# A nanobody interface on a Planctomycetota nucleotidyltransferase domain

The starting design is a nanobody modelled against a nucleotidyltransferase domain-containing protein from Planctomycetota. Each chain is numbered sequentially, without an antibody numbering scheme.

Target: MVSFDKSVLNKCKAAVKEIVPEAEIYLFGSRARGEAQEFSDYDILIIVDQNADLKLSEKILDQIYPIELETEAMISFVVQNRKEWESPLSRAMPFHKNIKREGIRI

Starting binder: EVKLVESGGGLVQPGGSLRLSCAASGSIFRMFYMGWYRQTPGKQRDLVADISLHGSTDYGDSVKGRFTISRDNTKNTVYLQMNSLKPEDTAVYYCYGLGRVGPYYWGQGTQVTVSS

Backbone model:
């Protein structure tokens, strides 16, 4: 079982929290399932209480990119507004169900 | 504004093949996930396959080994190669996309009918 590097996750958490202190953050994908290969992405879900728009995502990307350079990790993220995330449509999607089943809150 | 446009559906005999395409057009950005769901009348939508921006794939149990999803990130397009088609694969196939932000995007659906 391939684990995840907590140092990478802690850096991501700190970077996101600098921008959105109340963000709820999950690791998902192969690293959360214990199926990751050495070069597998760190897939991060970021749930916020504000609009999840391109401006916010660009700010987050600006903080994530240096972490990728420092750690040589590939980091991908998805930003979702909490009301949209909790909507009946979102809750029916496999992505939402997968987060509930195997997501790791960080 | 982003639109998803499916193509490639149709009528095919059991054992045959079809290739679906779905292109995202409009605002220039890449989808984090692109994929396909299908809807059989009277049933919930089933995941067929999806693929991440980085090439990670997921398949529904009933199509694994027969269907192959791929994407061309330069065209913001996802493809579904469907081989060894069965009558049970008859459904409306919906393309979807999940960007880095915002809601899910859905196509209008394309009918696939597998019948002799």
């Amino acid at each position: 079982m391939v684990s995840f590097d907590k140092s990478v996750l802690n850096k991501c958490k700190a970077a996101v929290k600098e921008i959105v202190p109340e963000a709820e953050i999950y690791l998902f994908g192969s690293r959360a399932r214990g199926e990751a290969q050495e070069f597998s992405d760190y897939d991060i879900l970021i749930i916020v209480d504000q609009n999840a728009d391109l401006k916010l995502s660009e700010k987050i990307l600006d903080q994530i990119y240096p972490i990728e350079l420092e750690t040589e990790a590939m980091i991908s993220f998805v930003v979702q507004n909490r009301k949209e995330w909790e909507s009946p449509l979102s809750r029916a999607m496999p992505f939402h169900k997968n987060i509930k089943r195997e997501g790791i809150r960080i | 504004e982003v639109k998803l446009v499916e193509s490639g559906g149709g009528l095919v005999q059991p054992g045959g093949s079809l290739r679906l395409s779905c292109a995202a057009s409009g605002s220039i950005f890449r989808m984090f996930y692109m994929g396909w769901y299908r809807q059989t009348p009277g049933k919930q939508r089933d995941l067929v396959a999806d693929i991440s921006l980085h090439g990670s794939t997921d398949y529904g149990d009933s199509v694994k080994g027969r269907f192959t999803i791929s994407r061309d990130n330069t065209k913001n397009t996802v493809y579904l190669q469907m081989n060894s088609l069965k009558p049970e694969d008859t459904a409306v196939y919906y393309c979807y996309g999940l960007g880095r932000v915002g809601p899910y995007y859905w196509g209008q659906g394309t009918q696939v009918t597998v019948s002799s």

In CDR3, binder Arg100 pairs backbone to backbone with target Val79, Val101 rests against target Ala52, Asp53, Leu54 and Val79, and the Gly102 backbone hydrogen-bonds to target Gln80. Binder Phe32 covers target Ser76 and Val78, while binder His54 meets target Asp41 and Ser76. The binder's Tyr33, Tyr37, Leu98, Tyr104 and Trp106 gather around a hydrophobic patch formed by target Met93, Pro94 and Phe95.

Nothing here is measured: the structures are computed, and each effect is judged from how the model rates the interface. Each step alters the parent sequence, meaning the best design so far.

## CDR3 and the target's strand

Step 1, V101T+G102L, is predicted to be severely damaging. The model cannot place the variant reliably, so its contacts are unknown. Threonine adds polarity where valine touches target Leu54 and Val79, and leucine may strain the backbone that bonds to target Gln80.

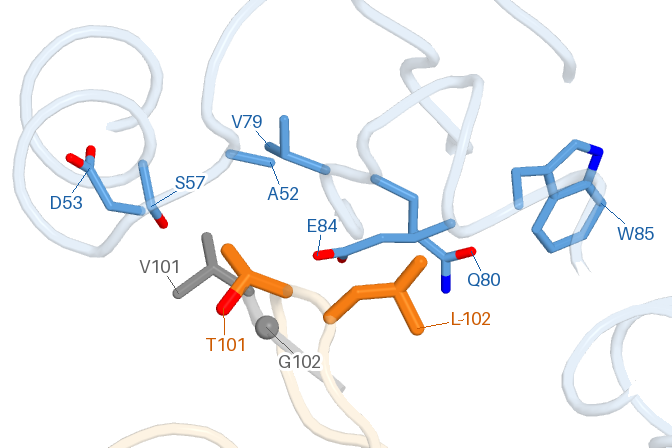
V101T+G102L near target Ala52, Val79 and Gln80, with old side chains gray, new ones orange and target residues blue. These views use one predicted model apiece and draw its polar contacts as dashes; the discussion ignores those that don't recur across predictions.

Step 2, R100V+Y104F, is expected to reduce affinity. In the parent sequence, Arg100 lies against target Ser57 and Phe77, and Tyr104 against target Met93. Valine has less reach and phenylalanine lacks the hydroxyl, but no dependable pose shows which matters.

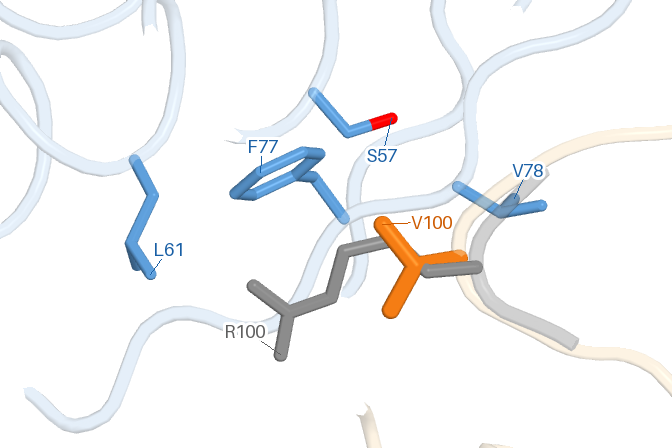
R100V beside target Ser57, Leu61 and Phe77.

With F32S+G102Y, step 3 is predicted to bind more weakly, and its placement is uncertain. Serine removes the ring covering target Ser76 and Val78, while tyrosine adds bulk at a flexible point in CDR3. Either could unsettle the fit.

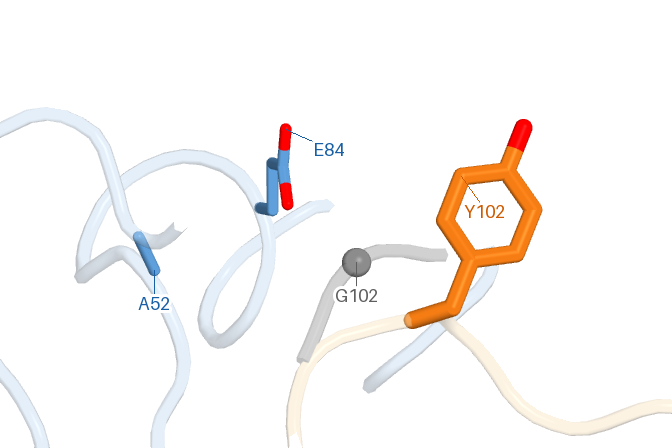
G102Y near target Ala52 and Glu84.

G99T+R100K, in step 4, is also predicted to be damaging, with no clear binding geometry. Binder Gly99 only grazes target Val78, yet a branched residue there might distort the neighbouring backbone bond to target Val79. Lysine retains arginine's charge but not its flat guanidinium group. The starting design remains the parent sequence.

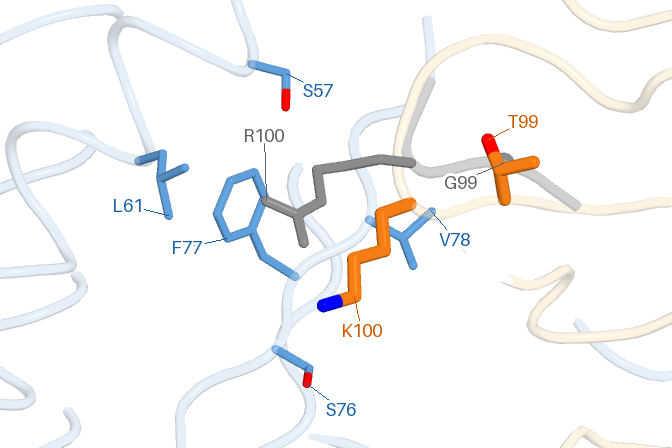
G99T+R100K alongside target Ser57, Phe77 and Val78.

## The CDR1 and CDR2 margins

Step 5, F29Y+S56D, is predicted to be advantageous. Neither original residue has a steady partner. Now binder Tyr29 leans on target Leu54, Asp56 forms a salt bridge with target Arg33, and Phe32 gains contact with target Asp43. Added packing and complementary charge may both contribute, and the pair enters the parent sequence.

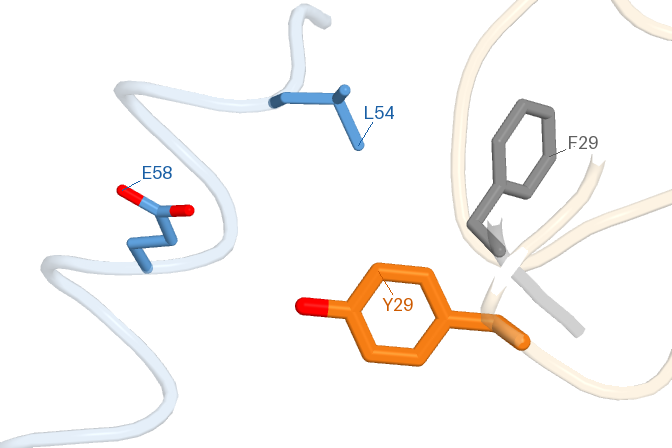
F29Y near target Leu54 and Glu58.

## CDR3 side chains and the acidic patch

Y96W+R100W, step 6, is expected to reduce affinity sharply. Binder Trp96 still meets target Met93. Trp100 keeps the contact with target Ser57 and the backbone bond to Val79, but leaves Phe77. Rigid indole rings may fit these sites poorly, though their separate effects are unknown.

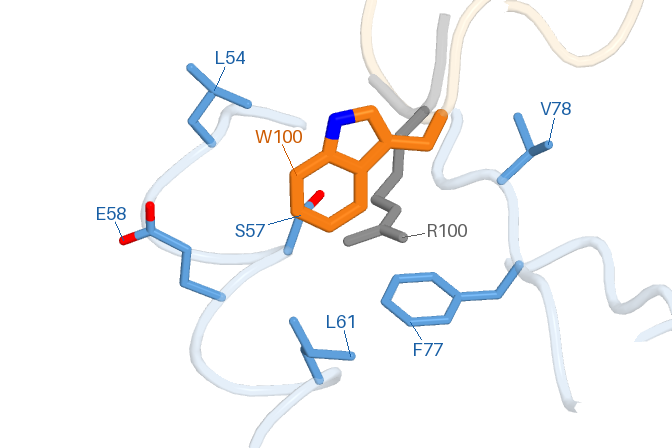
R100W among target Ser57, Leu61 and Phe77.

Step 7, H54K+R100T, is predicted to bind much more weakly. Binder His54, which in this parent touches target Asp41 and hydrogen-bonds to Asp43, gives way to a lysine forming salt bridges with both. Thr100 retains target Phe77 and Val79 but loses Ser57. The new charge pairs may not repay the lost packing and the cost of shedding water.

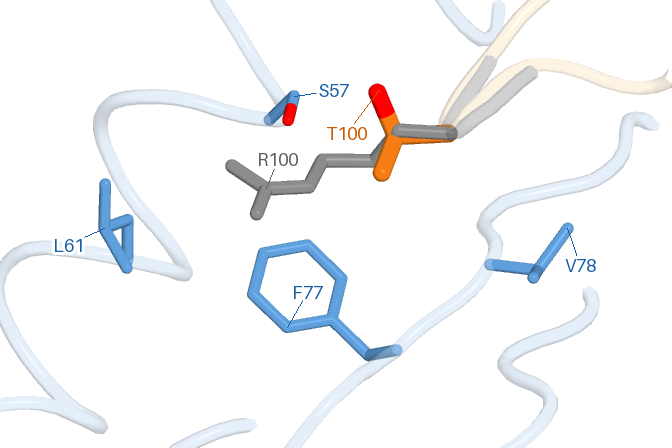
R100T beside target Ser57, Leu61 and Phe77.

In step 8, V101I+Y104V is predicted to be strongly damaging, and no reliable pose emerges. Isoleucine slightly enlarges the side chain against target Ala52 through Leu54, while valine removes the ring beside target Met93. The latter is the greater chemical change, but this pair cannot isolate its effect.

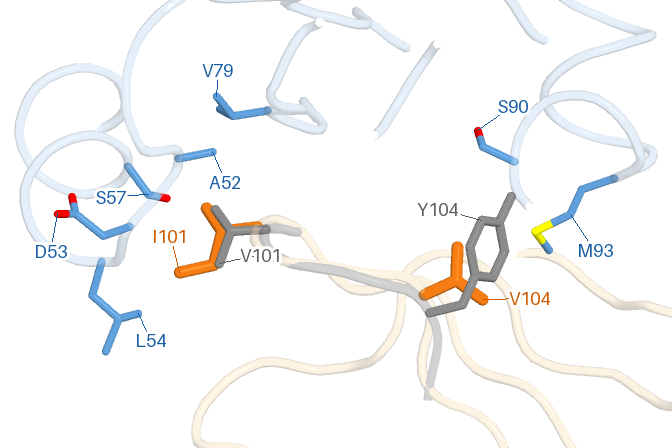
V101I+Y104V with target Ala52, Leu54, Val79 and Met93.

In step 9, V101Y is expected to enhance affinity. Tyrosine keeps valine's contacts with target Ala52, Asp53 and Leu54, and exchanges Val79 for Ser57, which binder Arg100 releases. Elsewhere, binder Ile28 reaches target Leu54, and binder Asp58 meets target Pro94 and hydrogen-bonds to Asn98. The broad ring probably covers this junction of loop and helix better and helps reseat the binder. Tyr101 is carried forward.

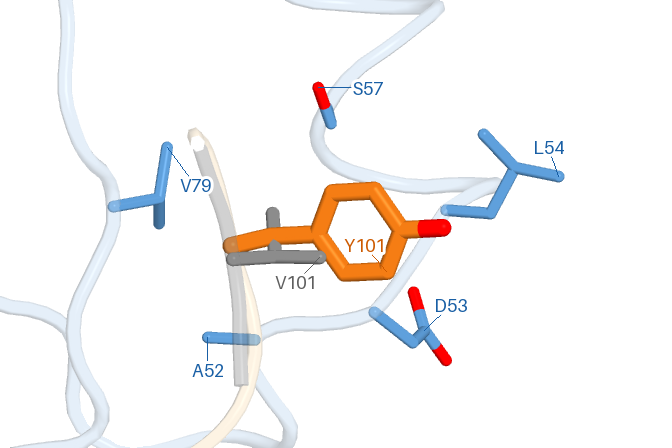
V101Y beside target Ala52, Asp53, Leu54 and Ser57.

Step 10, Y96I+R100L, is predicted to bind far more weakly. Ile96 retains target Met93, and Leu100 retains target Phe77 and the Val79 backbone bond while adding Ser57. Binder Ile28 leaves target Leu54, but Tyr29 gains a hydrogen bond to target Glu58. These contacts do not explain so large a loss.

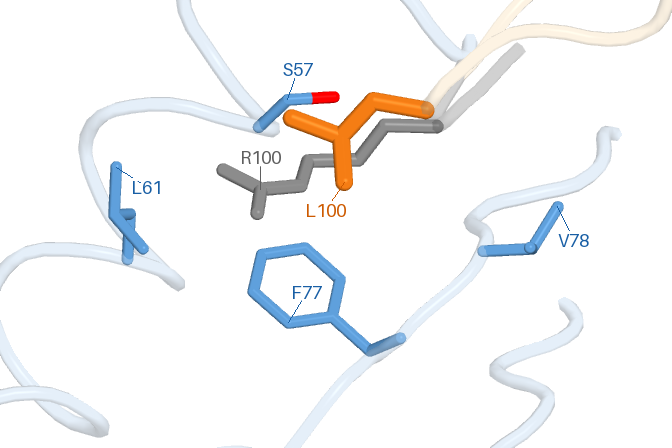
R100L near target Ser57, Phe77 and Val78.

## The methionine patch

Y104L, alone in step 11, is predicted to be severely damaging, and the variant cannot be positioned with confidence. Leucine is hydrophobic, so that property alone seems insufficient beside target Met93. Aromatic faces associate well with methionine's sulfur, which may be what the tyrosine supplies.

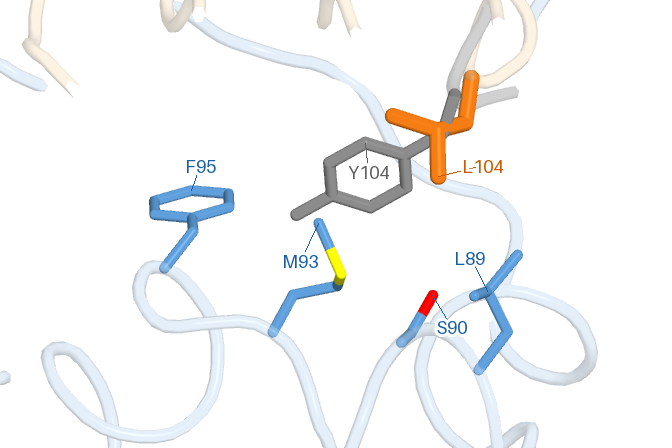
Y104L, laid onto the parent's pose, near target Leu89, Met93 and Phe95.

## Loops beside the Leu54 helix

Step 12, Y29F+R100L, is expected to reduce affinity. The binder's ring at 29 shifts from target Leu61, its partner in this parent, to Leu54. Leu100 keeps the backbone bond to target Val79 but loses Phe77. Binder Asp58 also leaves target Pro94, and Tyr101 leaves target Ser57, suggesting a generally looser fit.

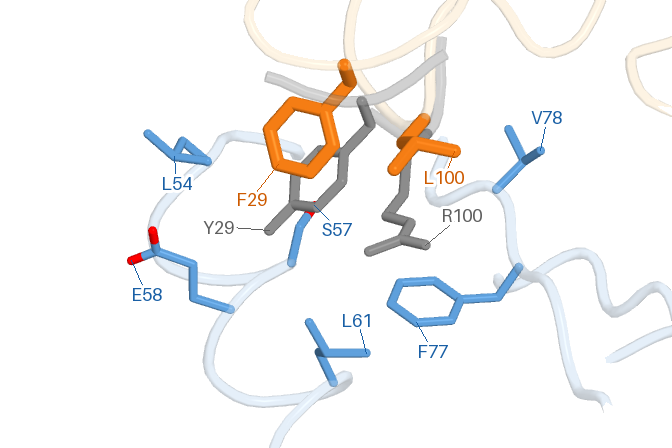
Y29F+R100L with target Leu54, Glu58, Leu61 and Phe77.

For step 13, I28T+G102L, much weaker binding is predicted, without a trustworthy pose. In the parent sequence, Ile28 touches target Leu54, and the Gly102 backbone bonds to target Ala52 and Gln80. Threonine offers less nonpolar surface, and leucine may obstruct the close approach that glycine allows.

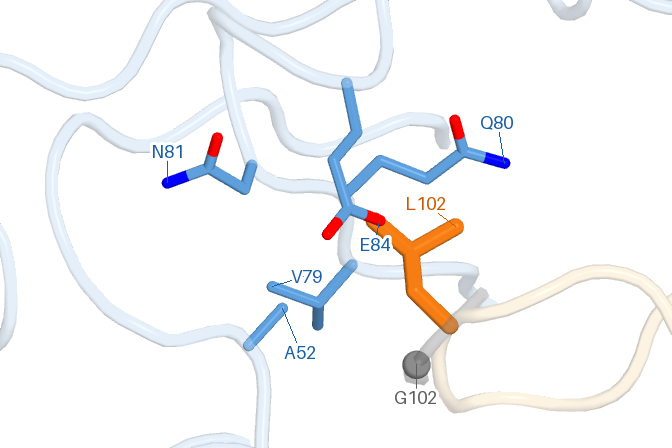
G102L near target Ala52, Val79 and Gln80.

## CDR2 and CDR3 across the binding face

H54R+Y101V, step 14, is predicted to be damaging. Binder Arg54 forms salt bridges with target Asp41 and Asp43 and a hydrogen bond to Ser76. Val101, however, loses target Leu54 and Ser57, and Gly102 trades its bonds to target Ala52 and Gln80 for one to Val79. CDR3 appears to slip, although either substitution could carry the cost.

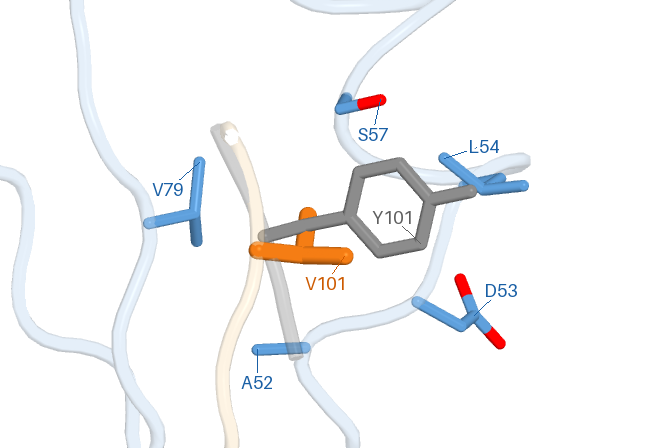
Y101V beside target Ala52, Asp53, Leu54 and Ser57.

Step 15, D56Q+Y104V, is expected to reduce affinity greatly. Gln56 gives up the salt bridge with target Arg33 and merely brushes Asp43, to which binder His54 no longer hydrogen-bonds. Val104 still touches target Met93, but with a smaller surface. Both the lost charge pair and the lost ring are plausible causes.

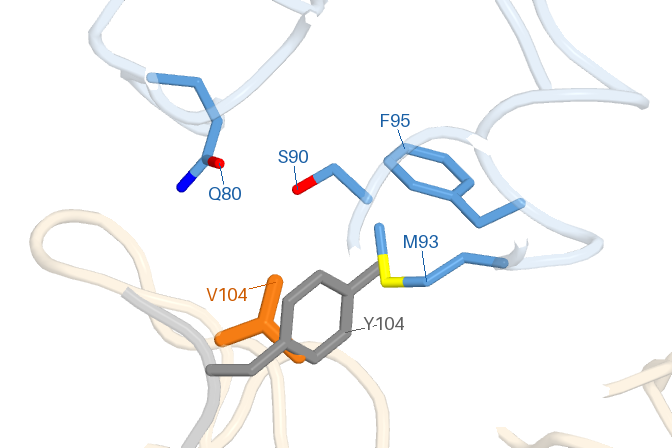
Y104V near target Ser90, Met93 and Phe95.

With R100Q+Y101V, step 16 is predicted to bind more weakly. Gln100 preserves the contacts with target Phe77 and Val79 and adds a hydrogen bond to Ser57, while Val101 swaps target Ala52 for Val79. The contacts that binder Ile28 and Asp58 gain in step 9 disappear, consistent with Tyr101 supporting the wider interface.

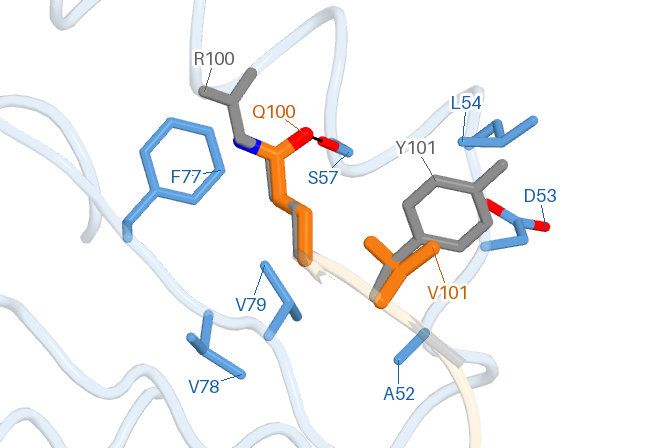
R100Q+Y101V with target Leu54, Ser57, Phe77 and Val79.

Step 17, H54R by itself, is predicted to be damaging. Arginine replaces histidine's hydrogen bond to target Asp43 with salt bridges to Asp41 and Asp43 and a hydrogen bond to Ser76. The contacts alone would suggest a gain. Confining and dehydrating a long, charged side chain may cost more than they return, which would also fit the lysine in step 7.

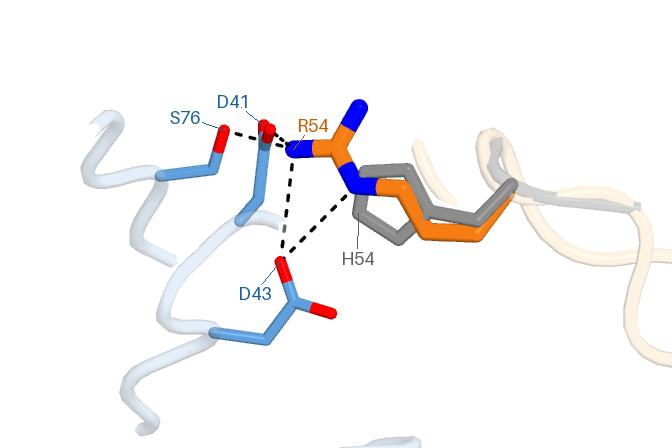
H54R beside target Asp41, Asp43 and Ser76.

## Around Met93, Pro94 and Phe95

In step 18, L53T+Y96R is predicted to be strongly damaging, leaving the binder's placement unresolved. Binder Leu53 has no lasting target contact, whereas Tyr96 lies against target Met93. A charge at that hydrophobic patch is a likely liability, though threonine could also disturb CDR2.

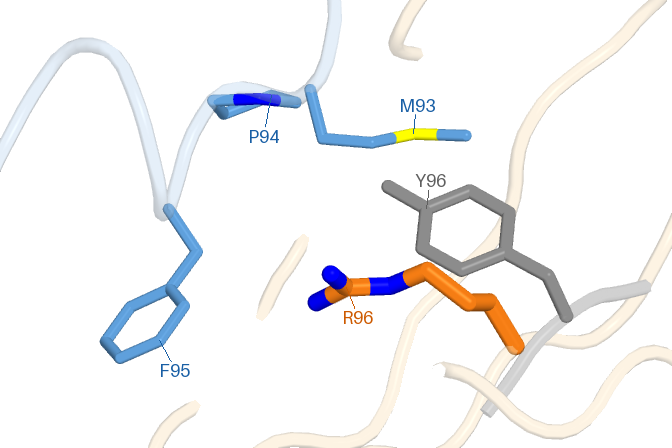
Y96R near target Met93, Pro94 and Phe95.

In step 19, Y33F+D50Q is predicted to bind more tightly. Binder Phe33 still meets target Phe95, and Gln50 still meets target Pro94. The only new contact is a potentially repulsive approach of binder Asp56 to target Asp43, so the contacts do not explain the gain. Removing a hydroxyl and a charge may make this nonpolar patch easier to bury. Both substitutions are kept.

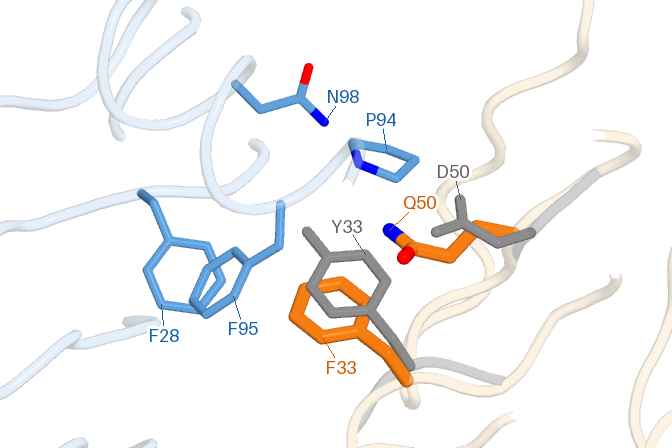
Y33F+D50Q with target Phe28, Pro94, Phe95 and Asn98.

## The whole interface

The best design carries F29Y+Y33F+D50Q+S56D+V101Y. It is predicted to bind far more tightly than the starting design, and its interface is modelled with confidence.

Final binder: EVKLVESGGGLVQPGGSLRLSCAASGSIYRMFFMGWYRQTPGKQRDLVAQISLHGDTDYGDSVKGRFTISRDNTKNTVYLQMNSLKPEDTAVYYCYGLGRYGPYYWGQGTQVTVSS

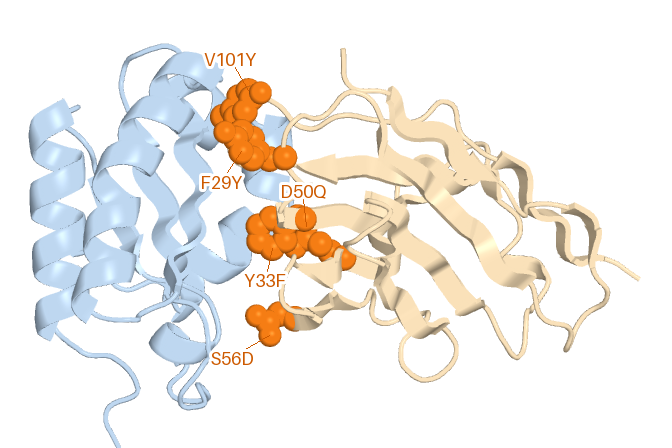
The final complex, with the target pale blue, the binder pale orange and side chains that differ from the start as orange spheres.

The predictions favor a CDR3 whose backbone bonds to target Ala52, Val79 and Gln80, with tyrosine at 101 covering target Ala52 through Leu54 and Ser57. They also favor keeping the long Arg100 against target Phe77 and the compact Gly102. Every variant replacing either fares worse, though always alongside another substitution.

Around target Met93, Pro94 and Phe95, they favor aromatic binder residues, most clearly Tyr104, supported by Tyr96 and by Phe33 paired with neutral Gln50. At the margins, they favor the combination of binder Tyr29, which ends up hydrogen-bonded to target Glu58, and Asp56 opposite target Arg33.

The changes to avoid, on these predictions, are aliphatic replacements for Tyr104, bulk at binder position 102, and long cationic replacements for His54, even though the target's nearby aspartates seem to invite them.